Client: The target is the GrpE protein from Clostridia.

Target sequence: MDIIGKWKVKELGLMQLGDMSMKMFTPAEIENLEDNEDYLQFVSSIYNFSNDGKLDILLEVPKELLEKAKKEGLEVKDNVVIIESTDWKEENGEYFYNTHIEGETLGEKVSPYNKINVDGDCLIMDMLFCKIILERA

Starting binder sequence: MSEFGKFLEAAVRLAKSSGFFARFDFKVFVSTLNDDEKKELISALRDAVKSGELSESDFRDALKKIR

Predicted structure:
Amino acid sequence: MDIIGKWKVKELGLMQLGDMSMKMFTPAEIENLEDNEDYLQFVSSIYNFSNDGKLDILLEVPKELLEKAKKEGLEVKDNVVIIESTDWKEENGEYFYNTHIEGETLGEKVSPYNKINVDGDCLIMDMLFCKIILERA
Amino acid sequence: MSEFGKFLEAAVRLAKSSGFFARFDFKVFVSTLNDDEKKELISALRDAVKSGELSESDFRDALKKIR
């Protein structure tokens, strides 16, 4: 699978505390949740993998918000705000992305890179408390 | 250590991080907590500030997400 290009959120998994299960939501289902503003931003984001090793998190915004984004110091390209840039890499036929989450376990540093799992035509990013399933935009 | 204690440790690591993934992951964790569990998280974050693991700025940002 070629990872290069733009990917959108197909499903967002949110951890259910207590049994550590994930409840999966489509973007349409997220729209129906109470207090969903931050979740809506996340499910509306585009993941752009570039062949130079950049992974950009993009958000398409209404035209009237582009100037506000620029004033706040965000990088804007066309109608799209770059919320964050990180990196990705390929090692031994597997893909990884940089979470920038630092830490140590048992005196050893934990790598901030998480594996990107491939499931058919989808990418899966498992995080500590949530799961993101991506499909071609 | 308890499972919740492990989650609190993970949340402190997320609070130290400023990236898109860490911020969202932290918010999801907080959304699962009742008021008593939020107090435990605030206490863990405060302890991390005292130990030097967490900056005062990151602590204040984390408090905004909890409250």

Consultant: Every structure and binding effect discussed here is computed rather than measured.

Client: What do the binder substitutions p.Leu14Val, p.Ser17Thr and p.Phe20Leu do? Leu14 in helix 1 touches target Ile101, Leu128 and Phe129, and loop residue Ser17 meets Ile101. Phe20 in helix 2 lies against target Phe42, Ile57 and Ile83, with a backbone hydrogen bond to Glu84.

Consultant: Together they are predicted to weaken binding, so the starting design stays. Thr17 adds target His100, but Val14 loses Leu128 and Phe129, and Leu20 loses Ile83 and the hydrogen bond. The smaller side chains probably underfill these hydrophobic patches.

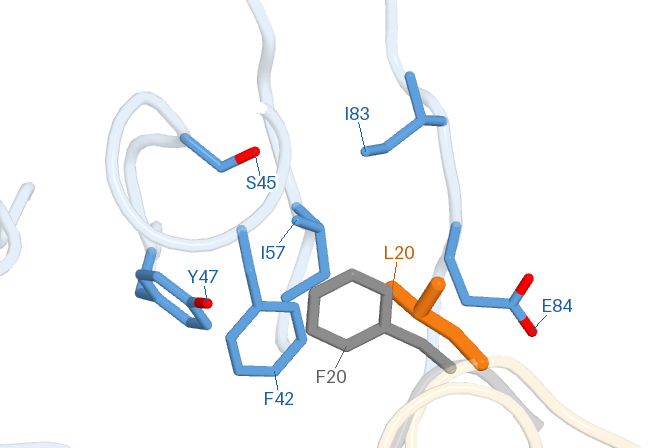
Binder p.Phe20Leu, with the old side chain gray, the new one orange, and target residues including Phe42, Ile57 and Ile83 blue. Here and below, any dashes link polar atoms that lie close in one sampled model; only those that persist from model to model count as bonds in the text.

Client: What about p.Phe24Leu and p.Phe29Ala in helix 2? Phe24 contacts target Leu12, Tyr39, Phe42 and Cys130, while Phe29 rests on target Phe129.

Consultant: The pair is predicted to be harmless but brings no gain and is not kept. Leu24 trades target Leu12 for Met127 and Ile132, and Ala29 still reaches Phe129, suggesting that neither binder ring is essential.

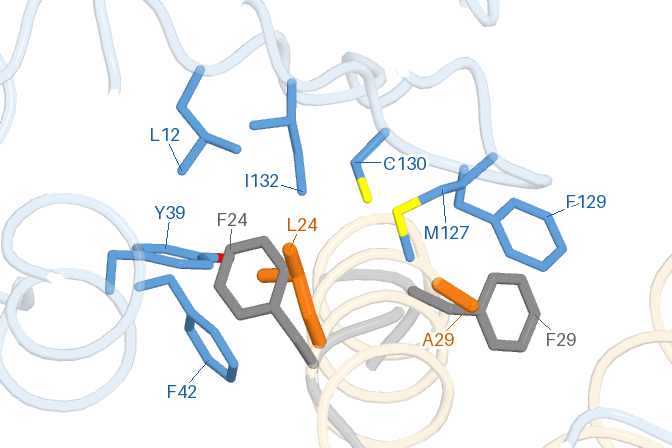
Binder p.Phe24Leu and p.Phe29Ala with target Phe42, Met127 and Phe129.

Client: And p.Phe21Ser with p.Asp25Ile, also in helix 2? Phe21 sits against target Tyr47, Tyr97 and Met127. Asp25 hydrogen-bonds to the target backbone at Leu128, Phe129 and Cys130.

Consultant: That is a predicted loss. Ser21 bonds to target Glu84 but gives up the aromatic packing, and Ile25 has no carboxylate to accept the backbone hydrogen bonds. Either change could be responsible.

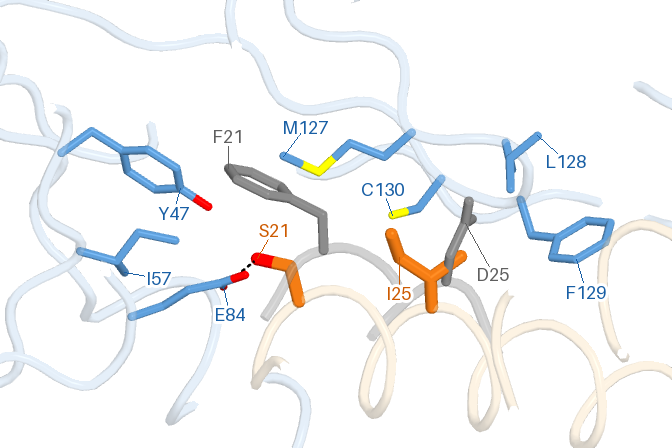
Binder p.Phe21Ser and p.Asp25Ile with target Tyr47, Glu84 and Met127 through Cys130.

Client: How does p.Gly19Ser fare with p.Phe24Leu? Loop residue Gly19 only grazes target Glu84, and Phe24 occupies the patch around target Phe42.

Consultant: This design scores about level with the start and is set aside. Ser19 bonds to the backbone of target Thr99, and Leu24 again reaches Met127 and Ile132, without an evident net benefit.

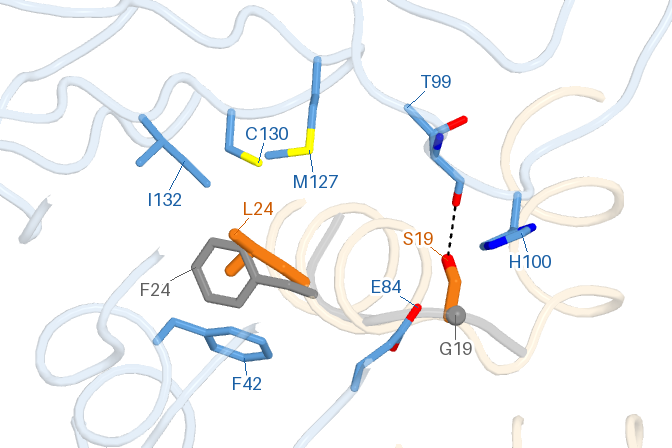
Binder p.Gly19Ser and p.Phe24Leu with target Thr99, Met127 and Ile132.

Client: What of p.Phe29Asn and p.Glu37Lys? Phe29 leans on target Phe129, and Glu37 in helix 3 just brushes target Leu17.

Consultant: They are predicted to weaken binding greatly, and no reliable bound arrangement emerges. Since alanine seems tolerated at binder position 29, asparagine's polarity or the charge reversal at 37 is a likelier cause than losing the ring.

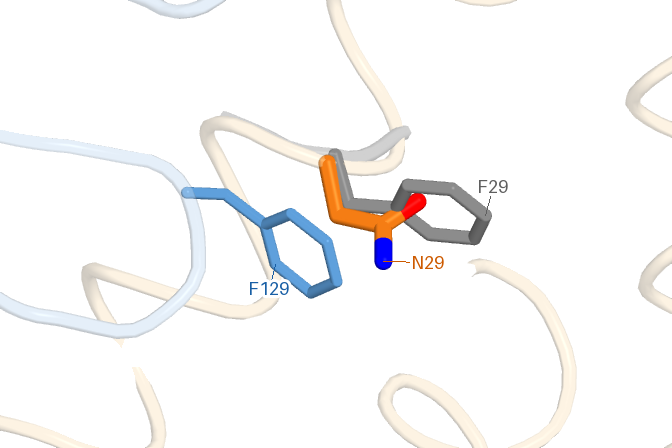
Binder p.Phe29Asn with target Phe129.

Client: How about p.Phe21Trp and p.Thr32Phe? Phe21 meets target Tyr47, Tyr97 and Met127, and Thr32 in helix 2 touches target Leu17.

Consultant: The design scores below the start. Trp21 adds target Leu55, Ile57 and Thr86, and Phe32 adds target Leu14. These extra contacts do not explain the loss, though the bulkier rings may fit awkwardly.

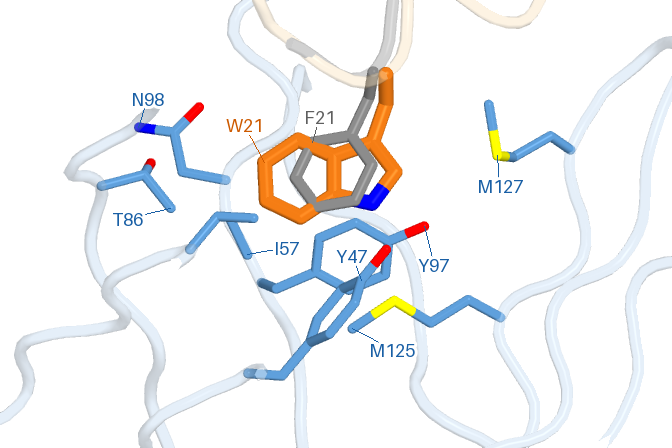
Binder p.Phe21Trp with target Tyr47, Ile57, Thr86 and Tyr97.

Client: Suppose p.Phe21Trp comes with p.Asp25Lys, changing both the ring beside target Tyr47 and the acid bonded to the backbone around target Phe129?

Consultant: The predicted loss is large, with no dependable placement of the binder. Lysine cannot accept hydrogen bonds from backbone amides as aspartate does, which may matter, although tryptophan could contribute too.

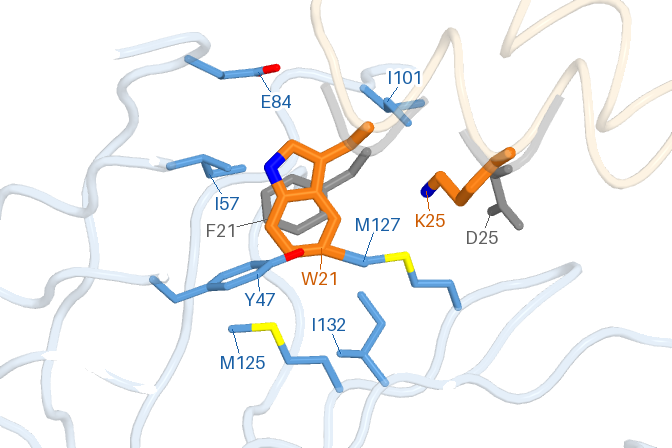
Binder p.Phe21Trp and p.Asp25Lys with target Tyr47, Ile57 and Met127.

Client: What happens with p.Gly19Asp, p.Ala22Leu and p.Asp25Ala? Gly19 skims target Glu84, Ala22 in helix 2 touches target Ile101, and Asp25 holds that same stretch of backbone.

Consultant: They are predicted to destabilize the complex severely, leaving its contacts uncertain. Losing the Asp25 hydrogen bonds is a plausible cause, as are crowding by Leu22 and repulsion between Asp19 and target Glu84.

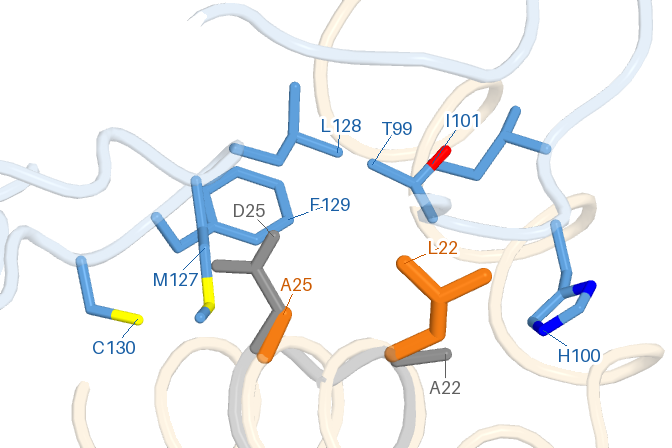
Binder p.Ala22Leu and p.Asp25Ala with target Ile101 and Met127 through Cys130.

Client: And p.Arg13Ala with p.Phe29Ile? Arg13 in helix 1 lies along target Glu102 and Gly103, and Phe29 contacts target Phe129.

Consultant: This pair is predicted to be harmful. Ile29 keeps its contact, whereas Ala13 hardly reaches target Glu102. Reduced coverage of that target loop may be the cost, but the two effects are not separated.

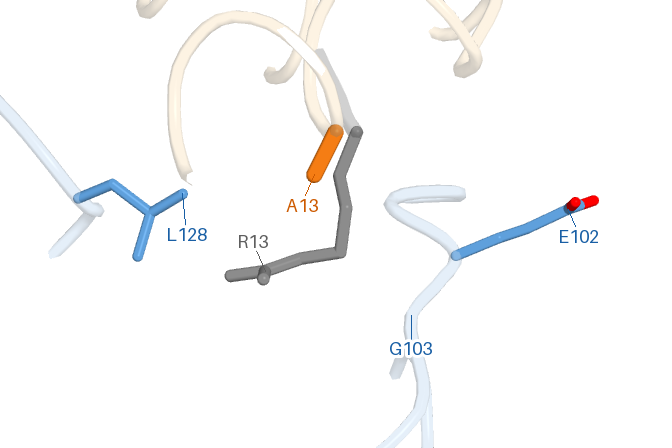
Binder p.Arg13Ala with target Glu102, Gly103 and Leu128.

Client: What about p.Phe20Asn, p.Leu33Asp and p.Glu37Asp? Phe20 nestles among target Phe42, Ile57 and Ile83, while loop residue Leu33 and Glu37 make only glancing contact with target Leu17.

Consultant: The design scores far below the start, and its bound position is unresolved. Replacing two hydrophobic residues with polar ones may spoil the interface, the binder's own fold, or both.

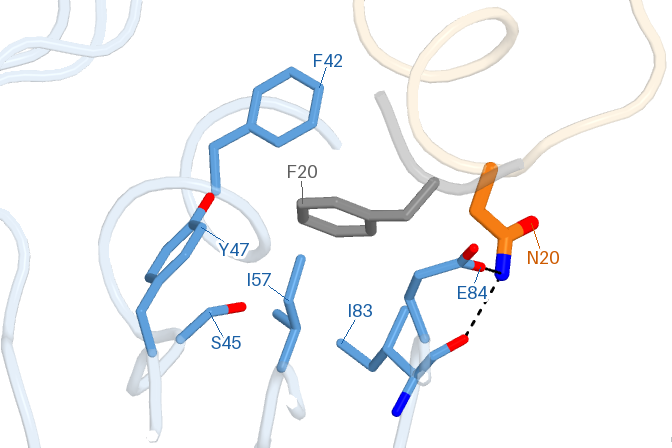
Binder p.Phe20Asn with target Phe42, Ile57 and Ile83.

Client: How do p.Phe24Arg and p.Glu37Asp compare? Phe24 touches target Leu12, Tyr39, Phe42 and Cys130, and Glu37 sits at the fringe near target Leu17.

Consultant: They give a predicted loss, so the start remains the best design so far. Arg24 bonds to target Gln41 but retains only Phe42 of its packing partners, and Asp37 makes no lasting contact. A charge probably suits the hydrophobic site around binder position 24 poorly.

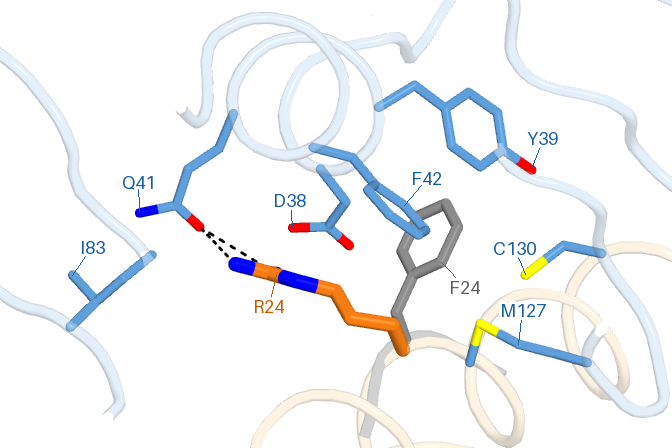
Binder p.Phe24Arg with target Tyr39, Gln41 and Phe42.

Client: What if p.Phe24Leu, in that same site, comes with p.Lys27Arg? Lys27 in helix 2 forms a salt bridge with target Asp38.

Consultant: This is predicted to strengthen binding, and both substitutions carry forward. Leu24 contacts target Phe42, Met127, Cys130 and Ile132. Arg27 keeps the salt bridge and adds hydrogen bonds to target Tyr39 and the Asp35 backbone. Earlier designs with Leu24 score level, so arginine's branched, hydrogen-bonding tip is a plausible contributor, though it is never tested alone.

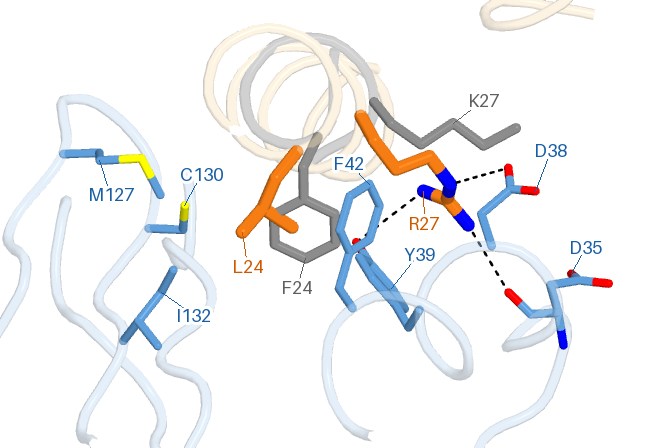
Binder p.Phe24Leu and p.Lys27Arg with target Asp35, Asp38, Tyr39 and Phe42.

Client: On that design, what do p.Phe7Met, p.Arg13Met and p.Ser31Asp do? Phe7 in helix 1 touches target Met20 and Phe129, Arg13 meets target Gly103, and Ser31 in helix 2 bonds to target Tyr39.

Consultant: They bring a predicted gain, and all three are kept. Met7 adds target Met15, Met13 adds Ile101 and Val110, and Asp31 now packs against Tyr39 as well as bonding to it. Flexible, nonpolar methionines may settle well on these surfaces, but no single substitution can take the credit.

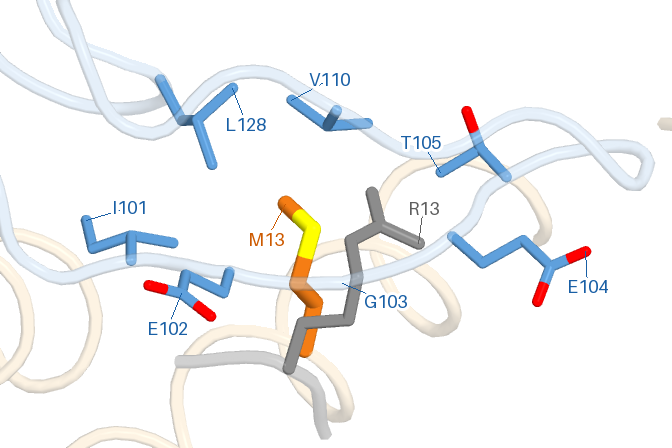
Binder p.Arg13Met with target Ile101, Gly103 and Val110.

Client: And p.Glu9Tyr, p.Lys16Thr and p.Leu24Met? In helix 1, Glu9 touches target Thr105 and Lys16 grazes Glu102 and Gly103. Leu24 fills the site by target Phe42 and Met127.

Consultant: The result scores about even with the best design so far and is not adopted. Tyr9 bonds to the backbone of target Glu104, Thr16 has no persistent partner, and Met24 keeps most of leucine's contacts, suggesting that methionine is an acceptable alternative there.

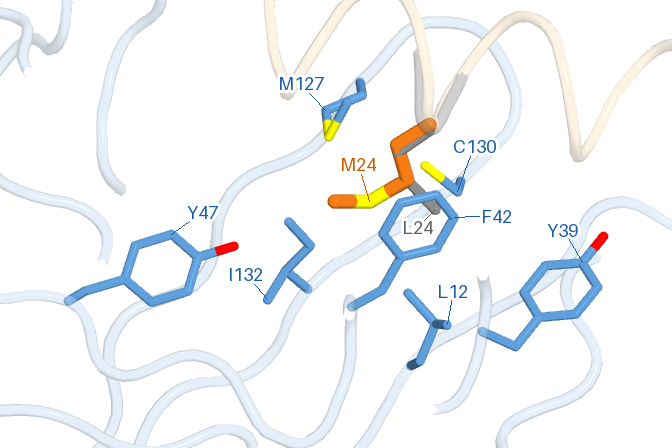
Binder p.Leu24Met with target Phe42, Met127, Cys130 and Ile132.

Client: What about p.Ala10Glu and p.Thr32Ala? Ala10 in helix 1 scarcely reaches target Leu128 and Phe129, and Thr32 rests on target Met15 and Leu17.

Consultant: The pair is predicted to be helpful and carries forward. Glu10 packs against target Leu128 and Phe129, while Ala32 largely lets go of its partners. Glutamate shows no salt bridge to the target, so any benefit from it may come from its longer reach.

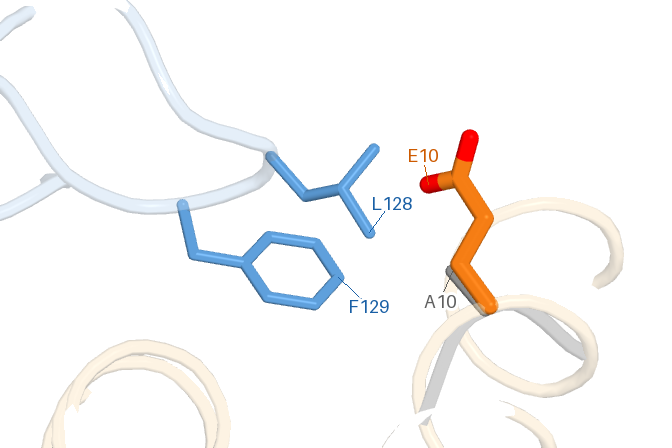
Binder p.Ala10Glu with target Leu128 and Phe129.

Client: How do p.Met7Val, p.Arg23Val and p.Leu24Val fare? Met7 touches target Leu17 and Phe129. Arg23 in helix 2 bonds to target Gln41 and lies on Phe42, and Leu24 contacts target Phe42, Met127, Cys130 and Ile132.

Consultant: They are predicted to destabilize the complex and are dropped. Val7 loses target Leu17, Val23 makes no steady contact, and Val24 loses Cys130 and Ile132. Valine is probably too short, and its branching near the backbone also suits helices poorly.

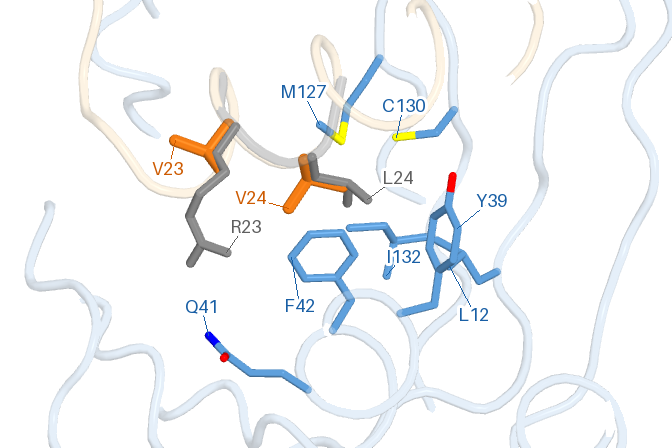
Binder p.Arg23Val and p.Leu24Val with target Gln41, Phe42, Cys130 and Ile132.

Client: Which design is best overall?

Consultant: The one carrying p.Phe7Met, p.Ala10Glu, p.Arg13Met, p.Phe24Leu, p.Lys27Arg, p.Ser31Asp and p.Thr32Ala. It scores far above the start, and its interface is predicted with confidence.

Final binder sequence: MSEFGKMLEEAVMLAKSSGFFARLDFRVFVDALNDDEKKELISALRDAVKSGELSESDFRDALKKIR

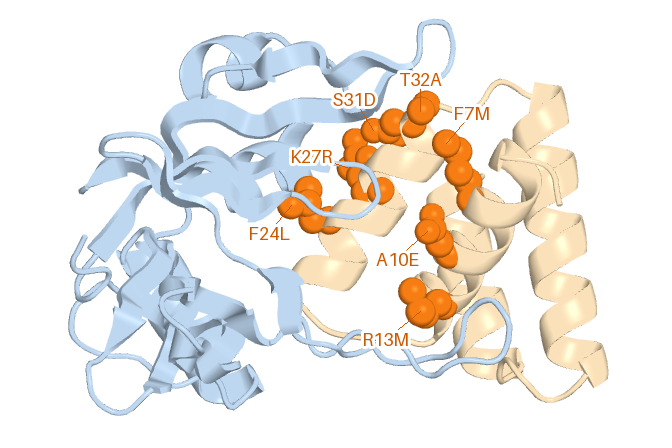
The whole final complex, with the target pale blue, the binder pale orange, and side chains that differ from the start as orange spheres.

Client: So what does this target want from a binder?

Consultant: The predictions favor a hydrophobic center on helix 2: Phe20 against target Phe42 and Ile57, Phe21 against target Tyr47 and Tyr97, and leucine, methionine or phenylalanine at binder position 24. Beside it, Asp25 bonds to the target backbone from Leu128 to Cys130, and every design replacing it scores lower.

At the polar edge, they favor Arg23 by target Gln41, Arg27 by target Asp35 and Asp38, and Asp31 by target Tyr39. On helix 1, they favor side chains with reach, as Met7, Glu10, Met13 and Leu14 cover the target loops around Ile101 and Phe129.

They disfavor designs with smaller or polar residues at binder positions 20 and 21, tryptophan at 21, arginine at 24, or valine in place of longer contacting side chains. Because the substitutions come in groups, each of these preferences remains an inference.